# Side-chain replacements in a minibinder against an archaeal acylphosphatase

The target, an archaeal acylphosphatase: MERKALFYIEGKEVQHVGCRLTVTRELICAGFTKGGAFNLPDGRVEVVLEGDENKIKYIHKEIRENLIEWLKQRAMDKEEFKRRMGNPHPSLTVTDLEFKEDLLVLDVGLFSHSLTFDQIYKGVDVYKELIGAIKNLNETLKEK

The starting binder, 86 residues long: MTKSENIEIQLDRIDEYLDSHELDPEDLFSSFFRAMGLYKELRKIKDDIDPKEFEELESKAKKLFKKIRKKFKKHFKFLDDDDFFF

This is the structural model for those sequences.
């Protein structure tokens, strides 16, 4: 039966730790075409999804059981996450699933591009650092 | 709650979030694509709502796009540097 549902990701510092990208990836991998994860002004992450009721229950359970480990695996290649998690990340709670049929649920494919743009942004940062180093070397050689 | 009311609420929440937080690139991409999705949904209901209501929501979405673009330019200002592209 096609349903619309939401749940929240709550905790002291749950935004900007990869929840949105991780959840979006898992929704797509599970075959959802409608859904997304969004930062709220109050510091929570809101997850909305539309699809088969049993599939919704399944992915909610998977996210609740695995999200912390998925975030840890995603961040093992990034020093920033280690600094923010210096000790274990503060408790992260995935709330109970709530079915609400008046939700407006967007095409999940719109958010798959954020993964690509995030990687492009990181590559541009590295290139900026390289350009800065070249400029500094040039100035040293010119003046000195 | 109607679909147009949902669209307005979600556009307002994006706008509030953009003003109340220090933003990273993920925020800018997420906000941009969410706003695009909401605008697409607004266009689907154009013929089902009052034309003045459509124009007001369309204006709100376009103002939000301009705000997001301005914040992109701030985060990526070095892309305007001539040395990056000659």
């Amino acid at each position: 039966m096609e349903r619309k549902a939401l749940f929240y990701i709550e905790g002291k510092e749950v935004q900007h730790v990869g929840c949105r990208l991780t959840v979006t990836r898992e929704l797509i991998c599970a075959g959802f075409t409608k859904g997304g994860a969004f930062n709220l002004p109050d510091g929570r992450v809101e997850v909305v999804l539309e699809g088969d009721e049993n599939k919704i229950k399944y992915i909610h359970k998977e996210i609740r059981e695995n999200l912390i480990e998925w975030l840890k695996q995603r961040a093992m290649d990034k020093e920033e996450f280690k600094r923010r998690m210096g000790n274990p990340h503060p408790s992260l709670t995935v709330t109970d699933l709530e079915f609400k049929e008046d939700l407006l649920v967007l095409d999940v494919g719109l958010f798959s591009h954020s993964l690509t743009f995030d990687q492009i942004y990181k590559g541009v940062d590295v290139y900026k650092e390289l350009i800065g180093a070249i400029k500094n070397l040039n100035e040293t050689l010119k003046e000195k | 709650m109607t679909k147009s009311e949902n669209i307005e609420i979600q556009l307002d929440r994006i706008d509030e979030y953009l003003d109340s937080h220090e933003l990273d690139p993920e925020d800018l991409f997420s906000s941009f694509f969410r706003a695009m999705g909401l605008y697409k949904e607004l266009r689907k209901i154009k013929d089902d709502i009052d034309p003045k209501e459509f124009e007001e929501l369309e204006s709100k979405a376009k103002k939000l796009f301009k705000k997001i673009r301005k914040k992109f330019k701030k985060h990526f200002k070095f892309l305007d540097d001539d040395d990056f592209f000659f």

The site includes a target strand (Ala37 to Leu40) with nearby Pro41 and Glu46, a polar patch at His16 and Arg20, a loop carrying Leu104 and Leu106, and helical surface around Phe111, His113, Phe117 and Ile134. All structures and binding effects here are computed, not measured.

Each round modifies the incumbent, the best design so far. Below, residues belong to the binder unless marked as the target's.

## Round 1: E26D and F32M

Q: Glu26, in helix 2, forms a salt bridge with target Arg20, while Phe32 has no lasting contact. What do E26D and F32M do?

A: The pair is expected to enhance affinity and is carried forward. Asp26 keeps the bridge and adds a hydrogen bond to target His113, and Asp24 also pairs with target Arg20. Met32 finds no steady partner. The shorter acid may fit better, though neither replacement is tested alone.

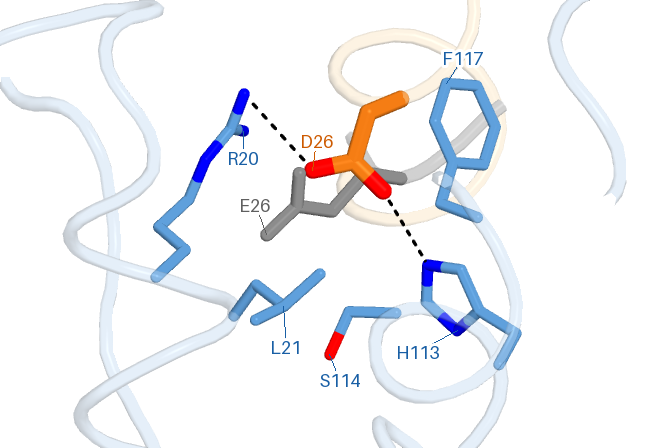
E26D near target Arg20 and His113, with the old side chain gray, the new one orange and target residues blue. Each close-up shows one of several predicted models, with close polar atoms joined by dashes; some don't hold up in repeat predictions, and the text doesn't count them.

## Round 2: R34H

Q: Arg34, in helix 2, lies against target Phe38 and Phe111 and pairs with target Glu46. How does R34H fare?

A: It is predicted to bind more tightly and becomes the incumbent. His34 keeps both aromatic contacts without the salt bridge. A compact ring may suit this patch, especially as Arg13 already pairs with target Glu46.

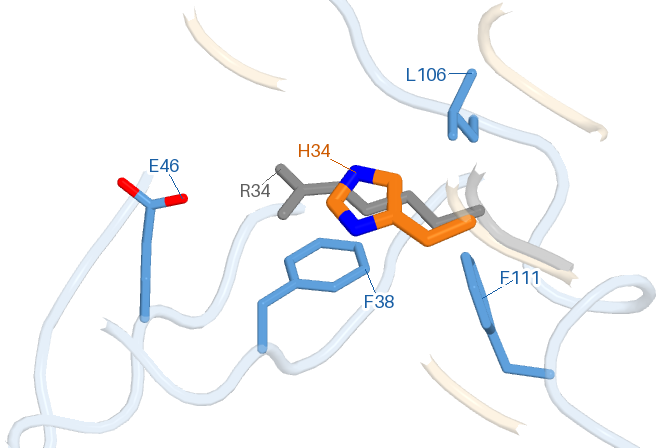
R34H beside target Phe38, Glu46 and Phe111.

## Round 3: R13Y

Q: Arg13, in helix 1, touches target Leu40 and bridges to target Glu46. What follows from R13Y?

A: The calculation disfavors it, so Arg13 stays. Tyr13 rests on target Leu40 and Pro41, but that packing apparently cannot repay the lost charge pair.

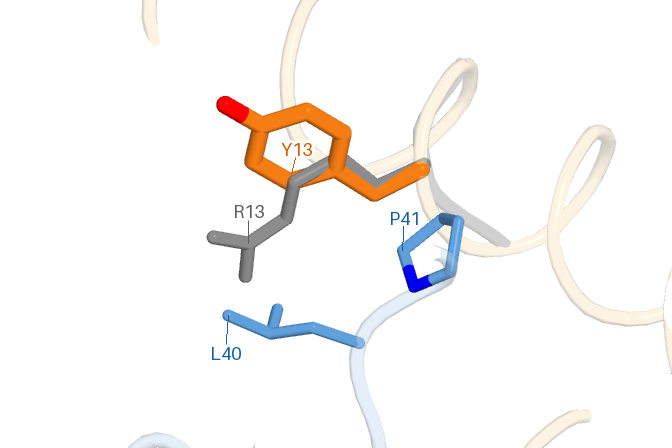
R13Y beside target Leu40 and Pro41.

## Round 4: E16W and S30Q

Q: Glu16, in helix 1, touches target Pro41. Ser30, in helix 2, grazes target Arg20, Ala37 and Phe111. What about E16W with S30Q?

A: They are predicted to weaken binding greatly and are dropped. Trp16 covers target Leu40 and Pro41, and Gln30 hydrogen-bonds to target Arg20. However, the binder shifts, Asp26 loses its salt bridge and Asp27 its bond to target His16. Added bulk may disturb this polar network.

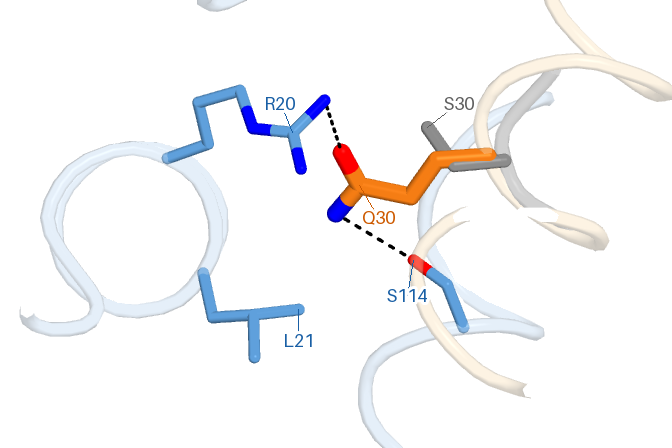
S30Q near target Arg20, Leu21 and Ser114.

## Round 5: T2S and M32F

Q: Neither Thr2, near the chain's start, nor Met32 steadily touches the target. How do T2S and M32F compare?

A: Predicted binding is about the same, and the incumbent stays. Ser2 remains free, while Phe32 meets target Ile134 and Leu137 without evident benefit. This suggests that E26D supplied the gain in round 1.

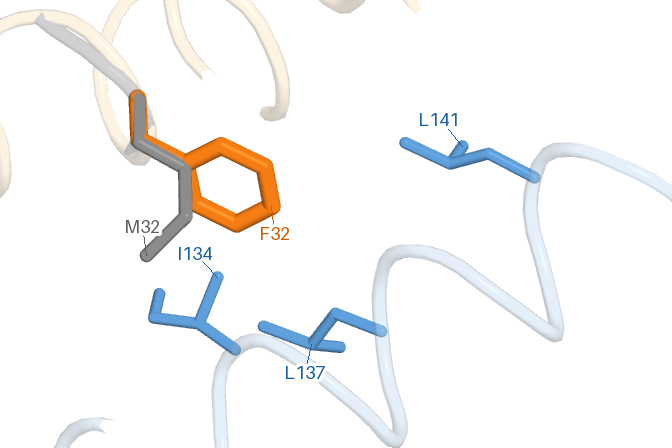
M32F near target Ile134, Leu137 and Leu141.

## Round 6: Q10R, S30N and L79I

Q: Gln10, in helix 1, hydrogen-bonds to the backbone of target Leu104. Ser30 only brushes the target, and loop residue Leu79 has no steady partner. What do Q10R, S30N and L79I do?

A: Together they are predicted to boost binding, and all three enter the incumbent. Arg10 keeps the backbone bond, Asn30 gains one to target Ala37, and Ile79 stays free. Phe33 also reaches target Leu110, and Glu41 target Leu104. The new bond from Asn30 is a plausible cause, but it is not isolated.

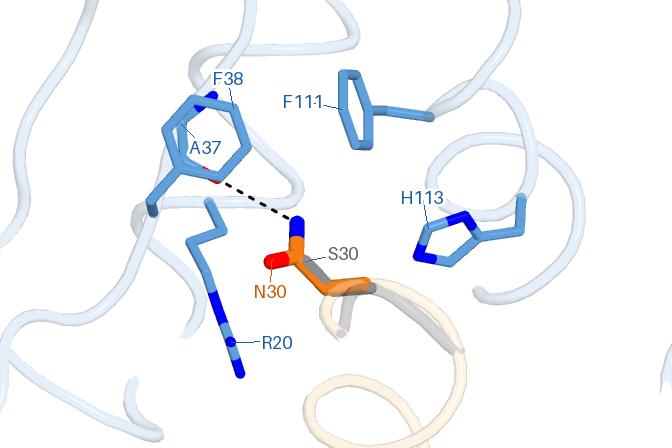
S30N beside target Arg20, Ala37 and Phe38.

## Round 7: Y17Q and N30Q

Q: Tyr17, in helix 1, hydrogen-bonds to target His16 and Asn39 and leans on target Pro41. Asn30 bonds to the backbone of target Ala37. What happens with Y17Q and N30Q?

A: The variant is predicted to bind far more weakly and is set aside. Gln17 hardly reaches the target. Gln30 keeps the backbone bond and engages target Arg20, but the binder moves and Asp24 loses its salt bridge. Losing the ring could be responsible, as could lengthening residue 30, which also accompanies a shift in round 4.

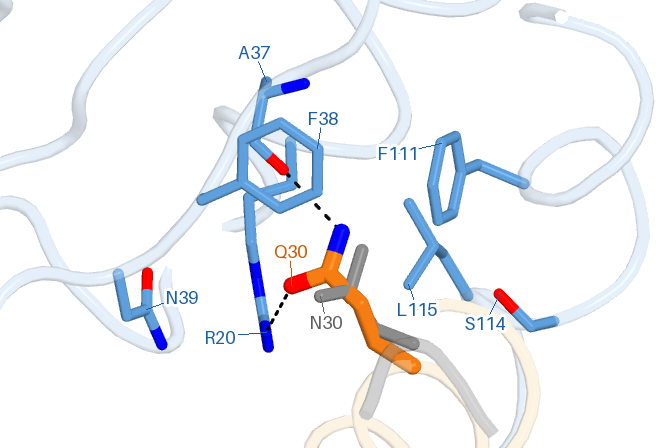
N30Q near target Arg20, Ala37 and Phe111.

## Round 8: P25Y, Y39T and E41D

Q: In helix 2, Pro25 touches target Phe117, Glu41 touches target Leu104, and Tyr39 has no lasting contact. How do P25Y, Y39T and E41D fare?

A: They are strongly disfavored by the calculation and discarded. No reliable bound arrangement emerges, so contacts cannot tell which replacement is responsible.

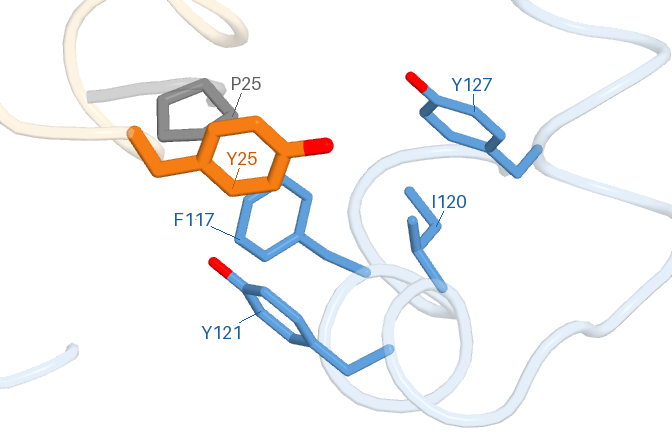
P25Y near target Phe117, Ile120 and Tyr121.

## Round 9: F33L and E41D

Q: Phe33, in helix 2, nestles against target Leu110, Phe111 and His113, while Glu41 meets target Leu104. What is the effect of F33L with E41D?

A: The pair is expected to reduce affinity sharply, so the incumbent stands. The binder cannot be placed with confidence. Leucine may underfill the ring's space, but E41D, shared with round 8, is also a suspect.

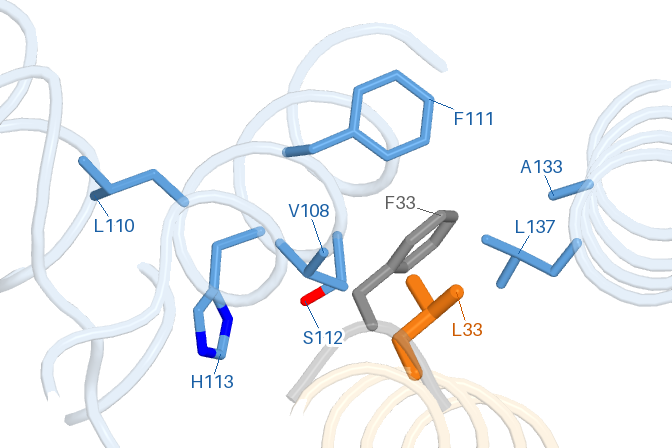
F33L among target Leu110, Phe111 and His113.

## Round 10: S20R, F33L and E41D

Q: Ser20, in helix 1, skims target Pro41, and Phe33 and Glu41 sit as before. What happens when S20R joins F33L and E41D?

A: Predicted binding is again far weaker than the incumbent's, and nothing is kept. The complex remains uncertain, and Arg20 evidently does not offset the other replacements.

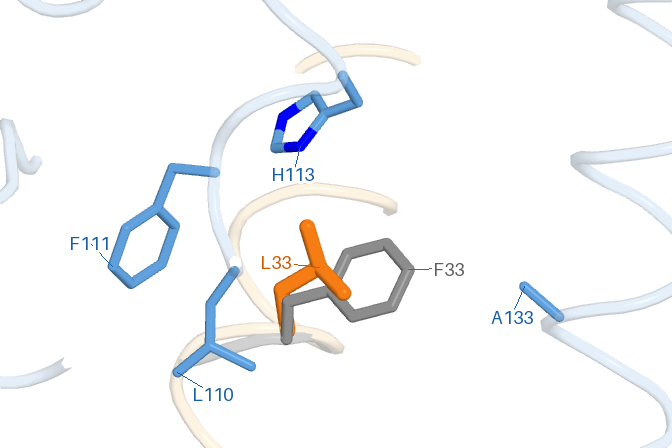
F33L overlaid on the earlier pose, near target Leu110, Phe111 and His113.

## Round 11: D27W and F33Y

Q: Asp27, in helix 2, hydrogen-bonds to target His16 and Asn39 and pairs with target Arg20. Phe33 lies against target Leu110, Phe111 and His113. What do D27W and F33Y do?

A: They are predicted to diminish binding greatly and are rejected. There is no dependable structure to inspect. Tryptophan cannot replace the acid's charge, and the tyrosine hydroxyl may be costly to bury, so either could contribute.

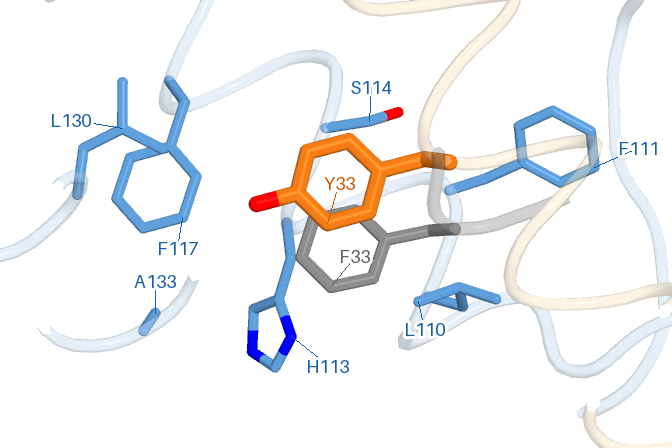
F33Y near target Leu110, Phe111 and His113.

## Round 12: R10I, R43I and R69Y

Q: Arg10 bonds to the backbone of target Leu104, Arg43 in helix 2 has no steady partner, and Arg69 in helix 3 touches target Asn138. What about R10I, R43I and R69Y?

A: Expected affinity hardly changes, and the incumbent remains. Ile10 packs against target Leu104 while Glu41 loses that contact. Ile43 stays free, and Tyr69 grazes target Ile134. None of these arginines seems essential, although opposing effects could cancel.

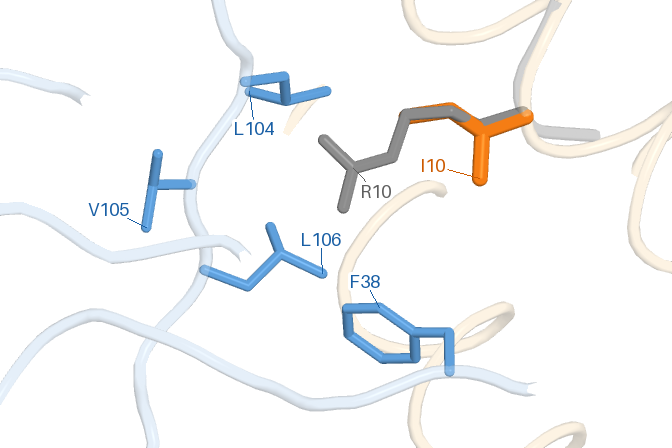
R10I beside target Leu104, Val105 and Leu106.

## Round 13: L38K

Q: Leu38, in helix 2, rests on target Leu106. How does L38K fare?

A: This single replacement is predicted to weaken binding severely, so Leu38 is retained. No trustworthy pose results. A likely reason is the cost of putting a charge into a hydrophobic contact.

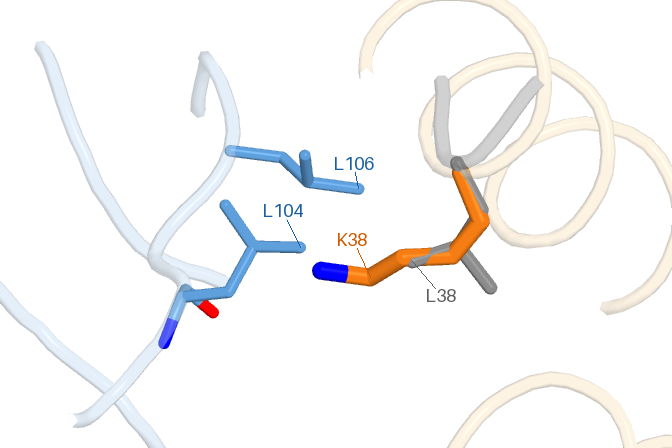
L38K overlaid on the earlier pose, near target Leu104 and Leu106.

## Round 14: D26Y, H34V and K66V

Q: Asp26 bonds to target Arg20 and His113, His34 touches target Phe38 and Phe111, and Lys66 in helix 3 has no lasting contact. What follows from D26Y, H34V and K66V?

A: The calculation strongly disfavors the set, which is dropped. Val34 keeps both aromatic partners, and Val66 stays free. Tyr26 lies against target Arg20, Leu21 and Ser114, but the salt bridges from positions 24 and 26 vanish, as does Asn30's backbone bond. Damage to the polar network is the likeliest explanation.

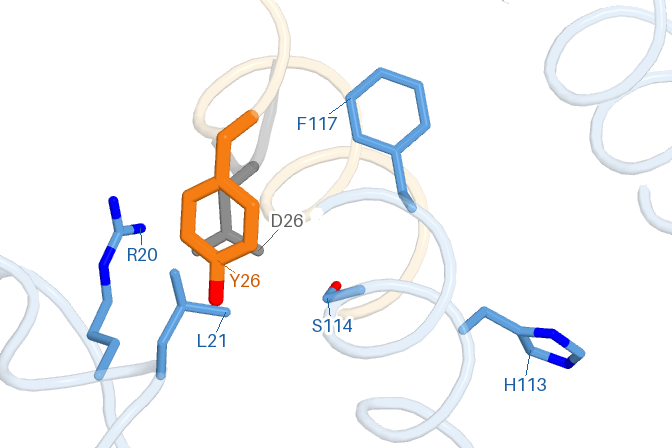
D26Y near target Arg20, Leu21 and Ser114.

## Round 15: Y17F, F29V and K62R

Q: Tyr17 hydrogen-bonds to target His16 and Asn39. Phe29 in helix 2 contacts target His113 and Leu130, and Lys62 in helix 3 contacts target Leu141 and Lys144. How do Y17F, F29V and K62R compare?

A: The variant is predicted to bind more weakly and is not kept. Phe17 preserves the ring's packing but loses the hydrogen bonds. Val29 touches target His113 and Phe117. Arg62 bonds to the backbone of target Leu141 but sits near the like charge of target Lys144. The missing hydroxyl, smaller side chain and repulsion could each matter.

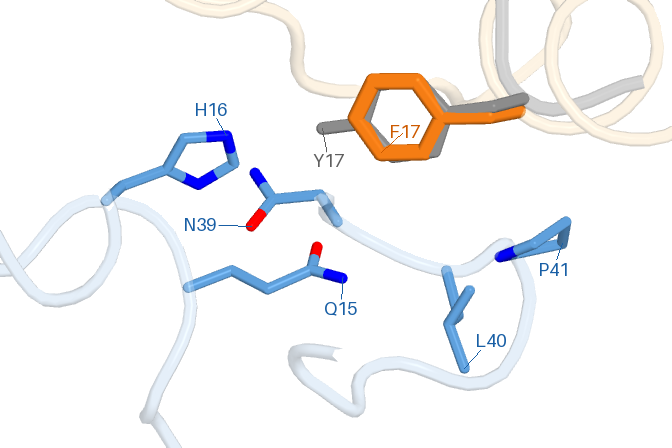
Y17F beside target His16, Asn39 and Pro41.

## Round 16: M32V

Q: In the current incumbent, Met32 touches target Ile134 and Leu137. What does M32V do?

A: Computed binding is essentially unchanged, and Met32 stays. Val32 makes no steady contact, so this packing probably contributes little, in agreement with round 5.

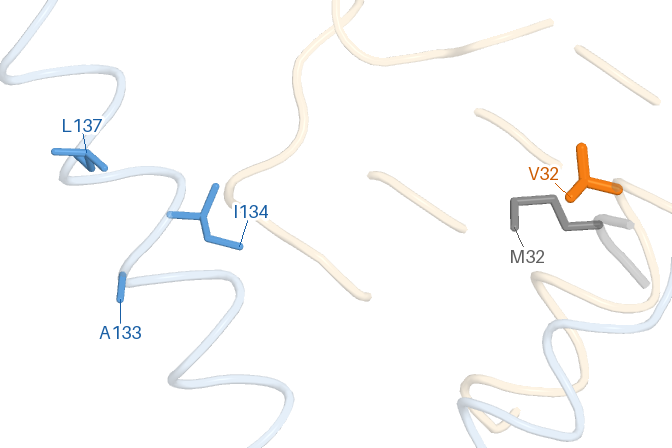
M32V near target Ala133, Ile134 and Leu137.

## Round 17: D24F, K66R and F72H

Q: Loop residue Asp24 touches target His16 and pairs with target Arg20. In helix 3, Lys66 is free and Phe72 meets target Ile134. What happens with D24F, K66R and F72H?

A: They are expected to reduce affinity, leaving the incumbent in place. Phe24 still touches target His16 but forms no salt bridge, Arg66 stays free, and His72 just brushes target Tyr121 as the binder shifts. Lost charge pairing and lost packing may share the blame.

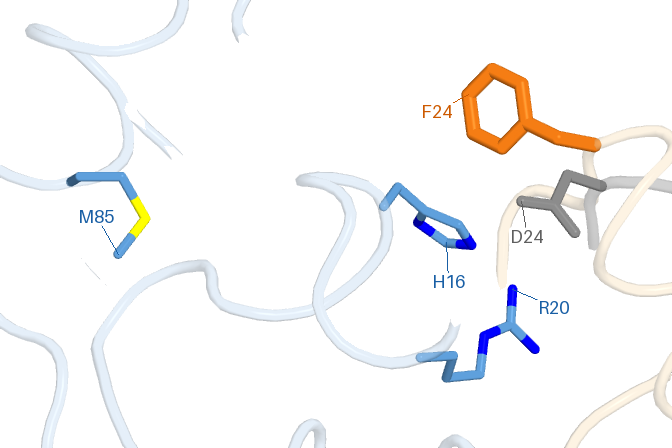
D24F near target His16 and Arg20.

## Round 18: D27S

Q: Asp27 links target His16, Arg20 and Asn39. What is the effect of D27S?

A: It is predicted to diminish binding sharply, so Asp27 stays. Ser27 scarcely reaches the target. His21 gains a bond to target Gln15, but Tyr17 loses its bond to target His16, and Asp24 loses its salt bridge. Asp27 therefore appears to organize its neighbors' contacts too.

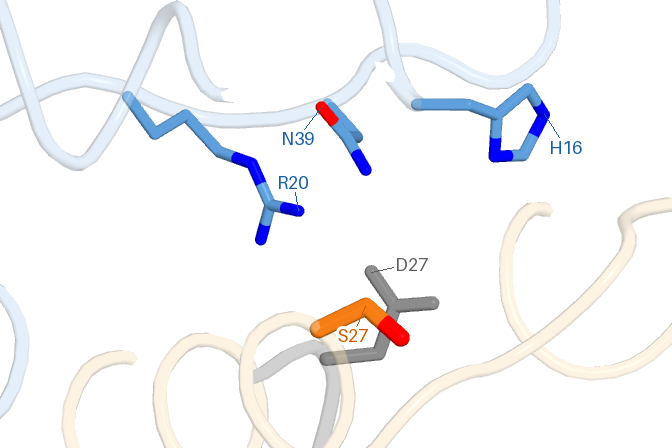
D27S beside target His16, Arg20 and Asn39.

## Round 19: R13Y, Y17L and P25N

Q: Arg13 pairs with target Glu46, Tyr17 bonds to target His16 and Asn39, and Pro25 rests on target Phe117. How do R13Y, Y17L and P25N fare?

A: The combination is disfavored by the calculation and dropped. Tyr13 lies on target Leu40 and Pro41, Leu17 touches target Asn39 without hydrogen bonding, and Asn25 keeps proline's partner. Arg10 trades its backbone bond for a bridge to target Glu46, perhaps partly offsetting the lost polar contacts.

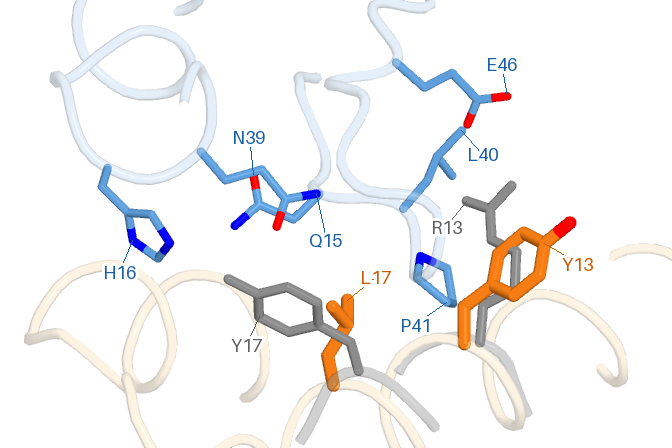
Y17L and R13Y near target Asn39, Leu40, Pro41 and Glu46.

## The final design

The best design is the incumbent from round 6, carrying Q10R, E26D, S30N, F32M, R34H and L79I. It is predicted to bind far more tightly than the start, with a confidently modelled interface.

Its sequence: MTKSENIEIRLDRIDEYLDSHELDPDDLFNSMFHAMGLYKELRKIKDDIDPKEFEELESKAKKLFKKIRKKFKKHFKFIDDDDFFF

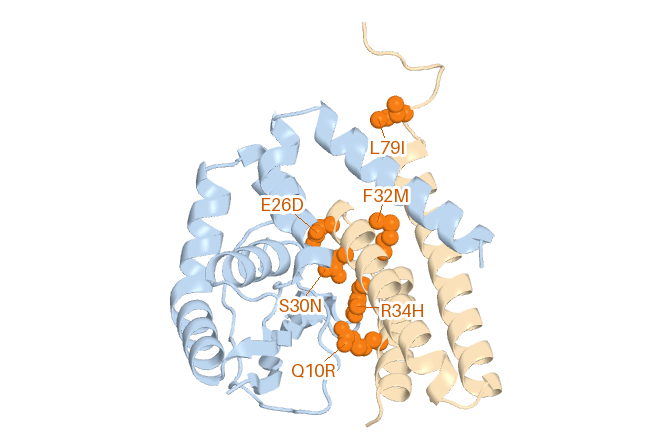
The final complex, with the target pale blue, the binder pale orange and side chains that differ from the start as orange spheres.

## What this target wants from a binder

The predictions favor short acids at binder positions 24, 26 and 27 around target Arg20, with the clearest evidence for Asp27. Beside them, favored designs have Tyr17 bonding to target His16 and Asn39, and Asn30 reaching the backbone of target Ala37. Arg13 supplies a positive partner for target Glu46.

Along helix 2, the calculations prefer histidine to arginine at 34, against target Phe38 and Phe111, and hydrophobic Leu38 against target Leu106. Phe33 seems worth keeping, though it is never changed alone. Position 32 is tolerant, as 10, 43 and 69 appear to be.

The predictions argue against lysine at 38, serine at 27 and tyrosine at 13. Combined replacements also cast doubt on glutamine at 30, aspartate at 41, losing Tyr17 and putting aromatic rings in place of the clustered acids. Variants that trade these charge pairs and hydrogen bonds for packing are consistently predicted to bind more weakly.